Mutational analysis of a minibinder against a thioesterase domain-containing protein

The target was a thioesterase domain-containing protein from Betaproteobacteria.

Target sequence: MDATSDQTLEQWQKKLSFLPYNRELDLRFGELTERGCILRLPYRPELIGDPESGALHVGAIAALVDTTFGYAVHRRLSERRGFATLDLRIEHLQRSTAGQDILCVGDCHKLTANVAFVRGSVYHDDPGAAIATGVGIYMFTGGATPMAARETE

Starting binder sequence: GISAAELRRAVRAGVPLAREVARELAEEEDVLDSRITQPAAREPFPGRRVVLVTVTLERRLRDGRIRIARVPRRFDFDAASN

Predicted starting complex, target first:
């Protein structure tokens, strides 16, 4: 029973690592949750945005949030569906601590026929002591919709 | 290429989705009113008979903020028998 849970997380990590930009950031899948997931961004000097403090740049935080929220949506789907970001807002609350990884939790708290709603935060140890918070809205797109030339007129 | 008539047909077909999205957003967001503007249509892939329609949805929230979403839909004119 526990081997199935470990294998599922490993499968999600392989999915995450398949894309080159996720590999370049070294993004790690930390946990699957009921309505989403937790991802981790390892600290690296190449991602420093403020040399004096050692804080990670806001672009890395934004990439972590966007990826985490996307996988939170994907986690809630019974089958693969295409979707695009309709709206993503991130509030940056404080700087990250030098040398420490950051985590992002994404909670896909509502799904409708066309839209998924996600919320979450970026943190070191306690999601309540957030480095950033975010809300995202994603729209399911699917593939191209067939359209007959004249029959739909 | 895509004819002008085909572009107009795709535009008309894209508006109902934007209305559905507007209703779904209103359930979660505290929306006072919303407005759909005329959609933009383009051919994203030269040589394919595919049209991308984007409908702009503008929502006014109770706190006075205005939120704009661009609702996309792709139409494939070569997939008639699919």
């Amino acid at each position: 029973m526990d081997a199935t849970s470990d294998q599922t997380l490993e499968q999600w990590q392989k999915k995450l690592s398949f894309l080159p930009y996720n590999r370049e950031l070294d993004l790690r899948f930390g946990e699957l949750t009921e309505r989403g997931c937790i991802l981790r961004l390892p600290y690296r000097p190449e991602l420093i945005g403020d040399p004096e403090s050692g804080a990670l740049h806001v672009g890395a935080i934004a990439a972590l949030v966007d990826t985490t929220f996307g996988y939170a949506v994907h986690r809630r789907l019974s089958e693969r569906r295409g979707f695009a970001t309709l709206d993503l807002r991130i509030e940056h609350l404080q700087r990250s601590t030098a040398g420490q990884d950051i985590l992002c939790v994404g909670d896909c708290h509502k799904l409708t026929a066309n839209v998924a709603f996600v919320r979450g935060s970026v943190y070191h140890d306690d999601p309540g002591a957030a480095i950033a918070t975010g809300v995202g809205i994603y729209m399911f797109t699917g593939g191209a919709t067939p359209m007959a030339a004249r029959e739909t007129e | 290429g895509i004819s002008a008539a085909e572009l107009r047909r795709a535009v008309r077909a894209g508006v109902p989705l934007a209305r559905e999205v507007a209703r779904e957003l209103a359930e979660e967001e505290d929306v006072l009113d919303s407005r759909i503007t005329q959609p933009a249509a383009r051919e994203p892939f030269p040589g394919r008979r595919v049209v991308l329609v984007t409908v702009t949805l503008e929502r006014r929230l109770r706190d006075g903020r205005i939120r704009i979403a661009r609702v996309p839909r792709r139409f494939d004119f070569d997939a008639a028998s699919n």

All structures and binding effects described here are computed predictions that would need to be confirmed by experiment.

The first variant, P72I, replaced a binder strand proline that rested against target M139. It was predicted to be strongly deleterious. No reliable complex could be modelled. Isoleucine is also hydrophobic, so the binder may have depended on the compact shape or backbone restraint of proline.

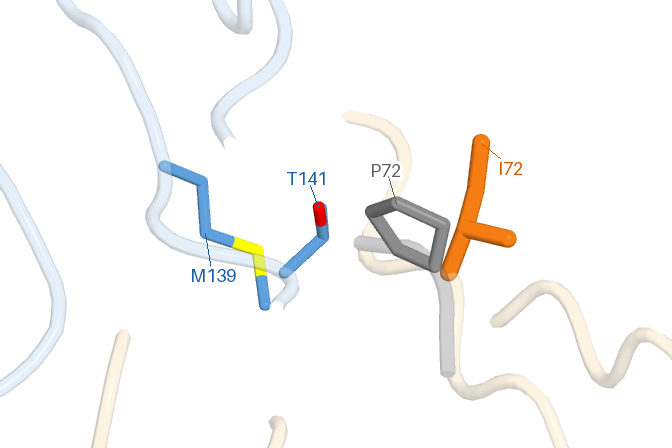
P72I overlaid on the earlier pose near target M139 and T141, with the old side chain gray, the new one orange and target residues blue. Throughout, dashed lines are the polar contacts of just the one model drawn; the discussion ignores those that don't recur across predictions.

L17F+E28D altered the binder's first helix, where L17 contacted target M139, and E28 lay against target K110 and F117 and formed a salt bridge with K110. The calculation heavily disfavored the pair. The binding mode became uncertain. Phenylalanine may have crowded M139, or the shorter aspartate may have fallen short of K110.

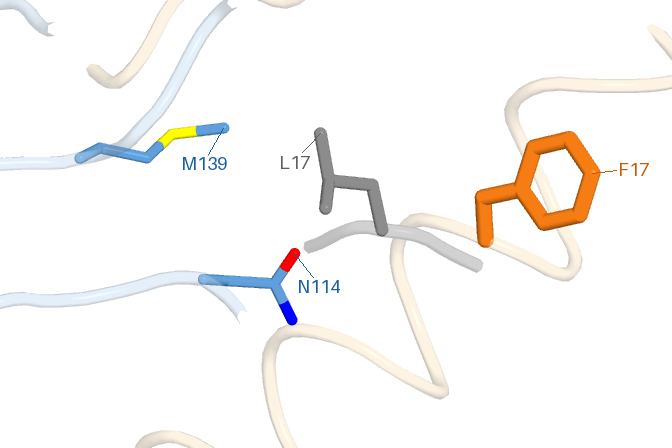
L17F overlaid on the earlier pose near target N114 and M139.

In E24W+A80E, the original helix glutamate hydrogen-bonded to target T112 and N114, including the N114 backbone, and the loop alanine touched target A148. The result was a large predicted loss, with no dependable placement of the binder. Tryptophan could hardly reproduce those polar contacts, although the charge added beside A148 may also have contributed.

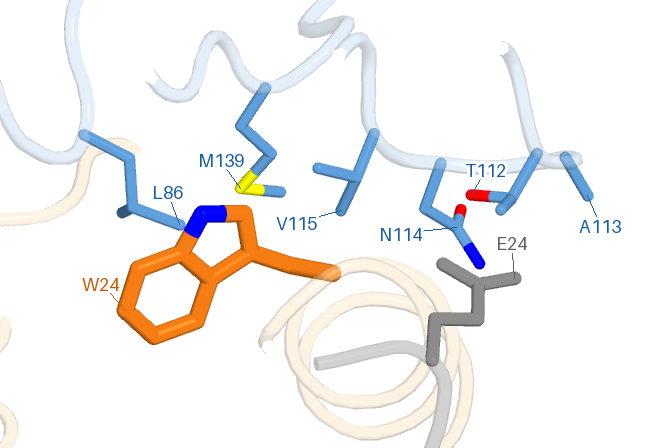
E24W overlaid on the earlier pose near target T112, A113, N114 and V115.

E29Q+A80R changed two binder loop residues: E29, close to the similarly charged target D87, and A80, against target A148. This variant underperformed badly in silico and yielded no trustworthy pose. Any relief of repulsion was evidently insufficient. The glutamate's charge may have been useful, or arginine may have been too large at position 80.

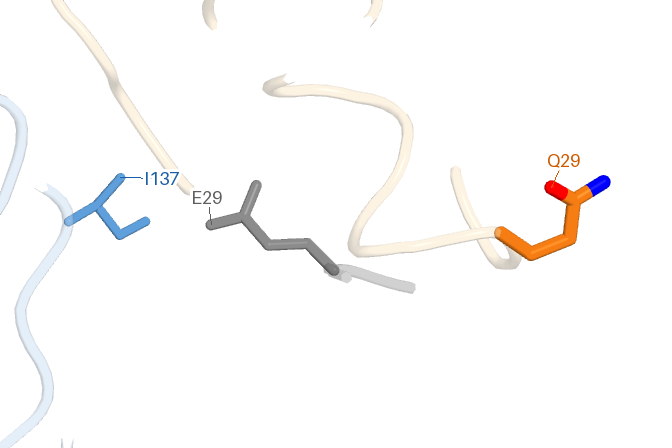
E29Q overlaid on the earlier pose near target I137.

E20D+P72V shortened a binder helix residue that hydrogen-bonded to target N114 and replaced the proline beside target M139. Together the mutations were predicted to diminish binding sharply, and the complex was poorly defined. Because P72I had incurred a similar loss alone, removal of the proline was a plausible cause, though E20D was not tested separately.

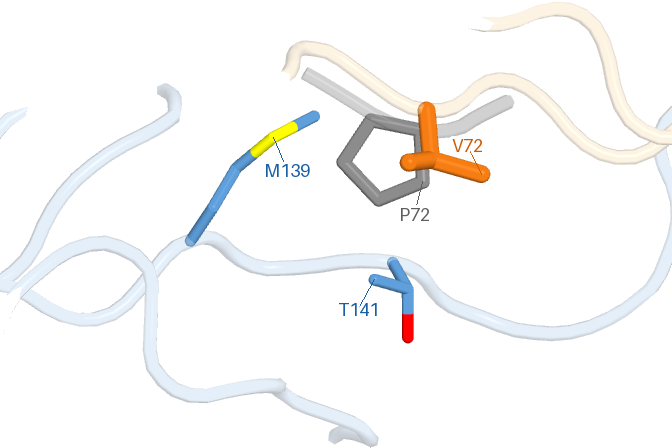
P72V overlaid on the earlier pose near target M139 and T141.

F75Y added a hydroxyl to a binder strand residue lying against target T145 and M147. It was predicted to be beneficial and became the best design so far. Tyrosine kept both contacts, while binder E27 settled against target K110 and binder R73 gained a hydrogen bond to the backbone of target F140. The retained ring probably preserved the local fit, but the contacts revealed no direct role for the hydroxyl.

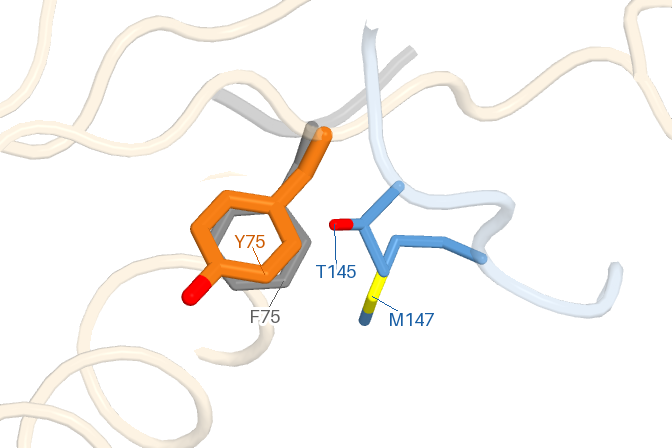
F75Y beside target T145 and M147.

On the F75Y background, A13R+R70N replaced a helix alanine with no persistent target contact and a strand arginine that grazed target L86. The calculation strongly disfavored this variant. Binder R13 reached target M147 and binder N70 still brushed L86, but contacts were lost between binder E27 and target K110 and between binder E29 and target I137. The binder may have shifted, at a cost that the new contact did not repay.

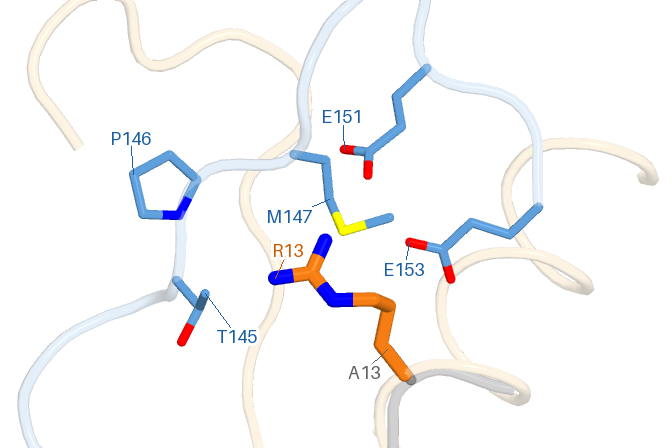
A13R near target T145, P146 and M147.

E24R+D76P affected binder E24, the hydrogen-bonding partner of target T112 and N114, and binder strand residue D76, whose backbone paired with target T145 and M147. A large predicted loss followed, and no pose could be assigned with confidence. Both changes were plausible causes, since arginine cannot accept hydrogen bonds as a carboxylate does and proline lacks the amide hydrogen used in backbone pairing.

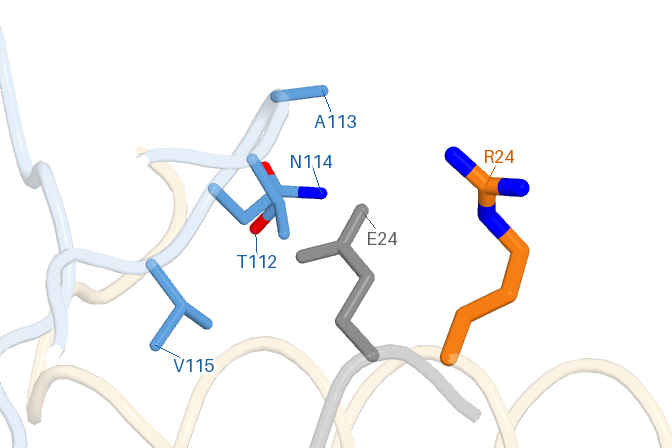
E24R overlaid on the earlier pose near target T112, A113, N114 and V115.

A69L+R74L introduced leucines into the binder strand, where A69 contacted target L86, and R74 touched target A144 and paired with the backbone of target T145. The variant underperformed the best design so far in silico. Both leucines retained these interactions, but binder E29 lost contact with target I137. Extra bulk against L86 may have displaced the binder, although the two mutations were not separated.

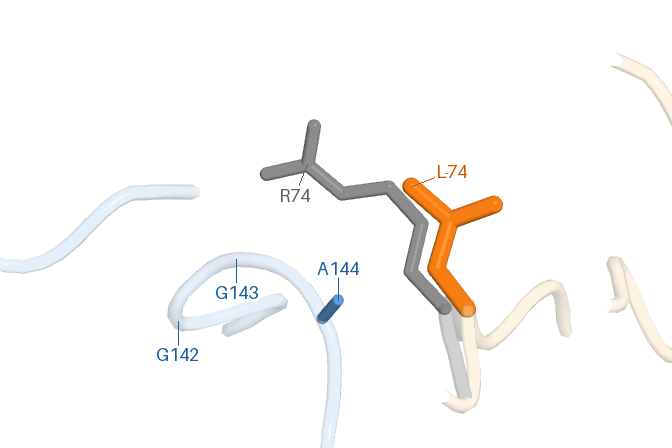
R74L near target G142, G143 and A144.

E28R+R67Y replaced two charged binder residues. E28 hydrogen-bonded to target H109, paired with target K110 and touched target F117, while strand residue R67 formed a salt bridge with target D87 and lay against the similarly charged target R89. The combination was predicted to be highly deleterious. It gave no reliable complex, probably because it removed the partners of both K110 and D87 and put a positive charge near K110.

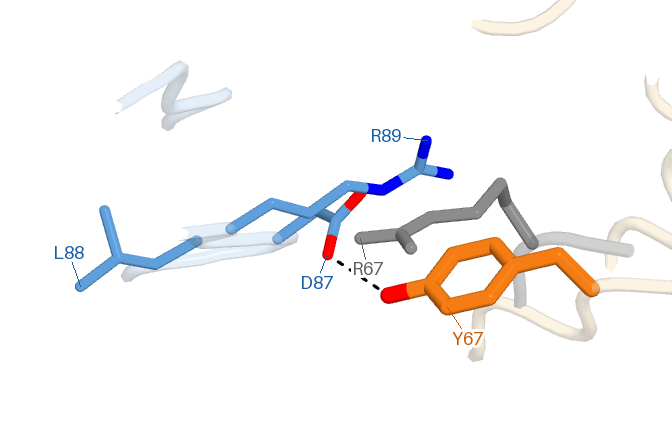
R67Y near target D87, L88 and R89.

L25I+R74L combined a change at binder helix residue L25, which contacted target V115, F117 and I137, with the leucine substitution beside target A144 and T145. The pair was predicted to boost binding and was carried forward with F75Y. Binder I25 retained steady contact only with I137, binder L74 kept the arginine's interactions, and binder E27 drew away from target K110. These contacts did not explain the gain. The tolerance of R74L here did, however, point to A69L as the likelier source of the earlier loss.

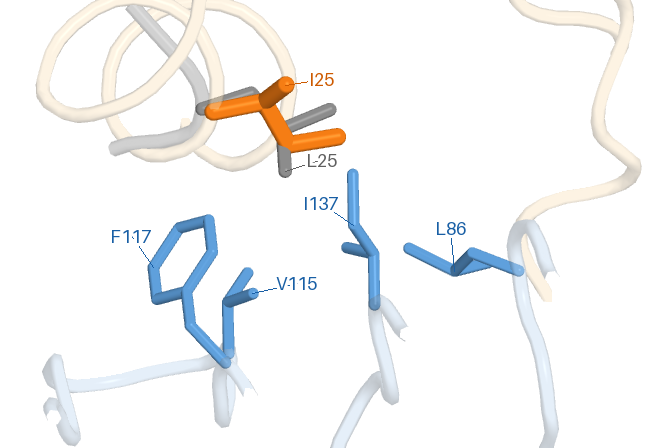
L25I among target L86, V115, F117 and I137.

In E24R+R59K, binder E24 had hydrogen-bonded to target T112 and N114, and binder strand residue R59 had formed a salt bridge with target D87 near target R89. The variant fell far below the best design so far in silico, with no settled binding mode. Lysine preserved the charge at position 59, so suspicion fell on E24R, consistent with the other replacements of E24, though none was tested alone.

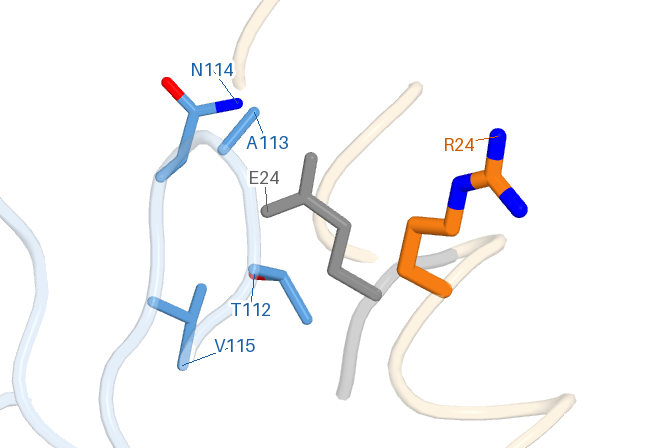
E24R overlaid on the earlier pose near target T112, A113, N114 and V115.

E28G+P72S replaced the binder glutamate that engaged target K110 and F117 and the proline that now only skimmed target A84, L86, M139 and T141. Binding was predicted to diminish greatly, and the binder could not be placed reliably. Glycine removed a salt bridge and may have weakened the helix, while serine gave up the backbone restraint of proline.

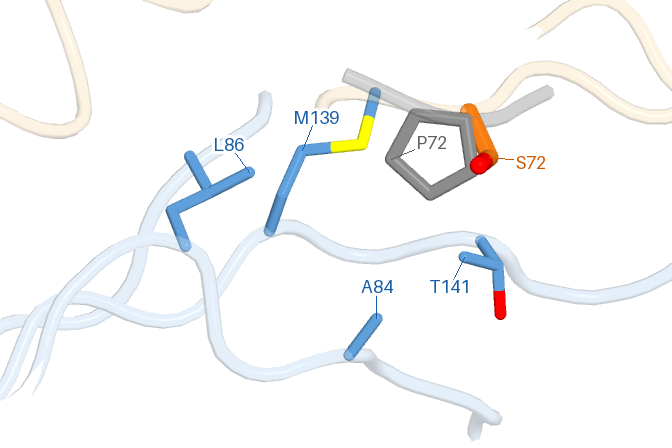
P72S overlaid on the earlier pose near target A84, L86, M139 and T141.

V71T+L74F modified the binder strand at V71, which contacted target M139, and L74, which touched target A144 and paired with the backbone of target T145. The calculation favored this variant, making it the best design so far. Binder T71 stayed against M139, whereas binder F74 now lay against target T141 and hydrogen-bonded to its backbone. Binder V21 gained contact with target V115, binder E28 lost its close packing with target K110, and binder D76 lost its backbone bond to target M147. The altered strand pairing may have suited the target loop better, but neither mutation could be credited alone.

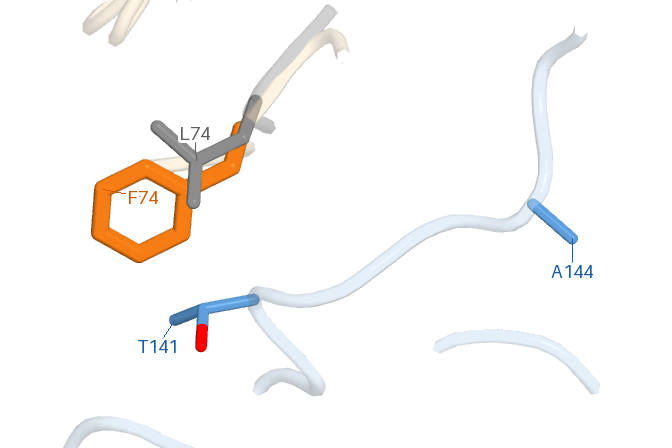
L74F near target T141 and A144.

On this new background, D76V+D78R replaced binder D76, by then only in slight contact with target T145 and M147, and binder loop residue D78, which had no stable target partner. The outcome was a large predicted loss, without a well-defined complex. Such sparse contacts did not account for it, though the shift toward positive charge may have mattered.

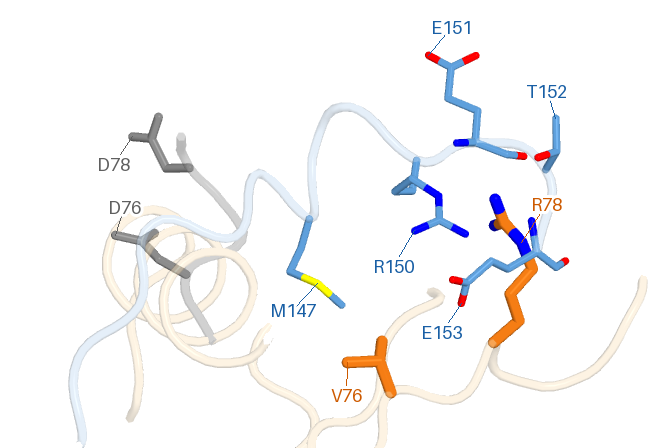
D76V+D78R overlaid on the earlier pose near target M147, R150 and E151.

E29A truncated a binder loop glutamate that, although near target D87, now formed a salt bridge with target R89 and touched target I137. This mutation alone was predicted to be strongly deleterious. No dependable pose remained. Taken with the E29Q variant, the result suggested that the carboxylate's attraction to R89 outweighed its repulsion from D87.

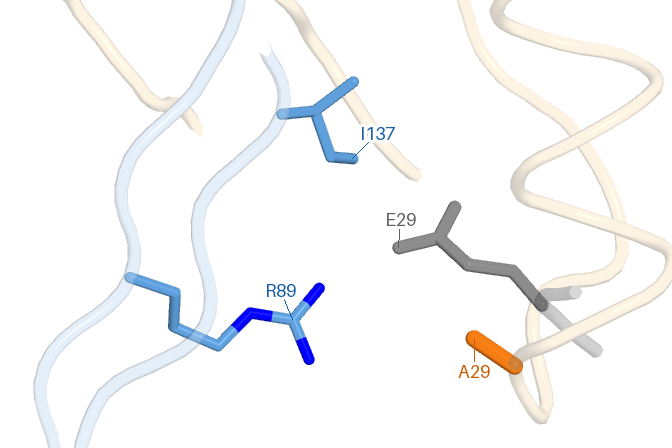
E29A near target R89 and I137.

V11T+A13R changed two residues of the binder's first helix, neither in lasting contact with the target. It was predicted to be neutral and was not retained. The new side chains also stayed clear of the target, and binder E24 lost a contact with target V115. The tolerance of A13R suggested that R70N had driven the loss in A13R+R70N, although the backgrounds differed.

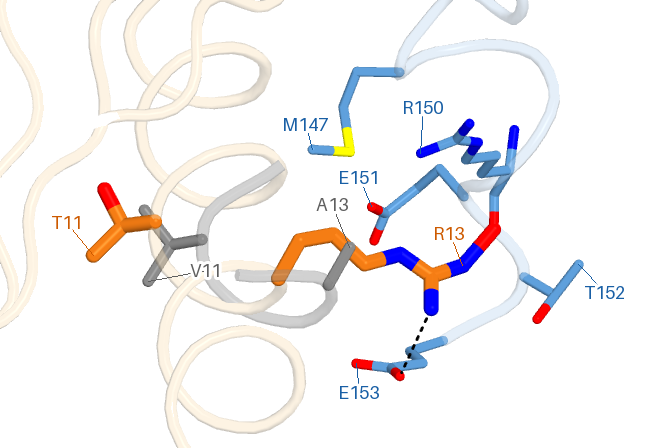
V11T+A13R shown with target M147, R150 and E151.

E27F+E28S replaced binder E27, which grazed target K110, and binder E28, which hydrogen-bonded to target H109, formed a salt bridge with K110 and touched target F117. The pair was heavily disfavored by the calculation and left the binding mode unresolved. Removing both negative charges near K110 was the likely reason, in keeping with the losses for the other E28 variants.

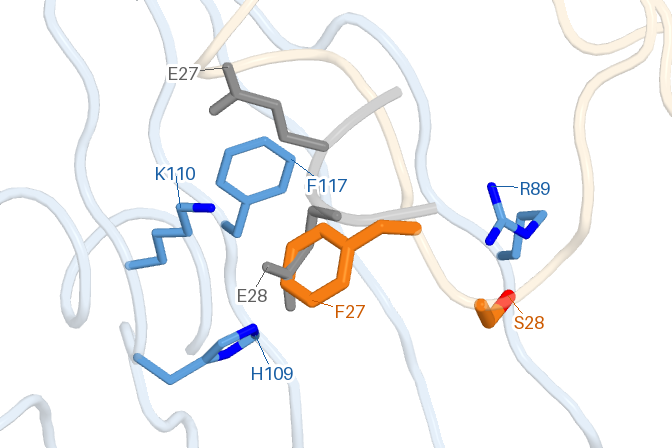
E27F+E28S overlaid on the earlier pose near target H109, K110 and F117.

The best design overall carried L25I, V71T, R74F and F75Y. It far outperformed the starting binder in silico and had a confidently predicted interface.

Final binder sequence: GISAAELRRAVRAGVPLAREVAREIAEEEDVLDSRITQPAAREPFPGRRVVLVTVTLERRLRDGRIRIARTPRFYDFDAASN

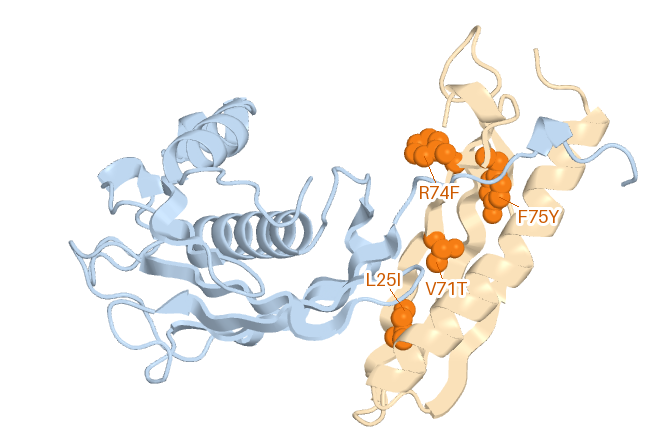
The final complex, with the target pale blue, the binder pale orange and side chains differing from the start as orange spheres.

The predictions favored a binder with hydrophobic L17, V21 and I25 covering target V115, F117, I137 and M139, flanked by glutamates: E24 for target T112 and N114, E28 for target H109 and K110, and E29 for target R89. Binder R59 and R67 supplied positive partners for target D87. Along the binder strand, the preferred design had a small A69 against target L86, T71 against target M139, P72 and F74 against target T141, and Y75 against target T145 and M147, with binder R9 and F77 also contacting M147.

The clearest changes to avoid were replacing binder P72 and removing the side chain of binder E29, each of which produced a large predicted loss alone. Every variant altering binder E24, E28 or D76 was also strongly disfavored, although always with a second mutation present. Overall, the calculation favored preserving the glutamates and the proline while refining uncharged side chains already at the interface.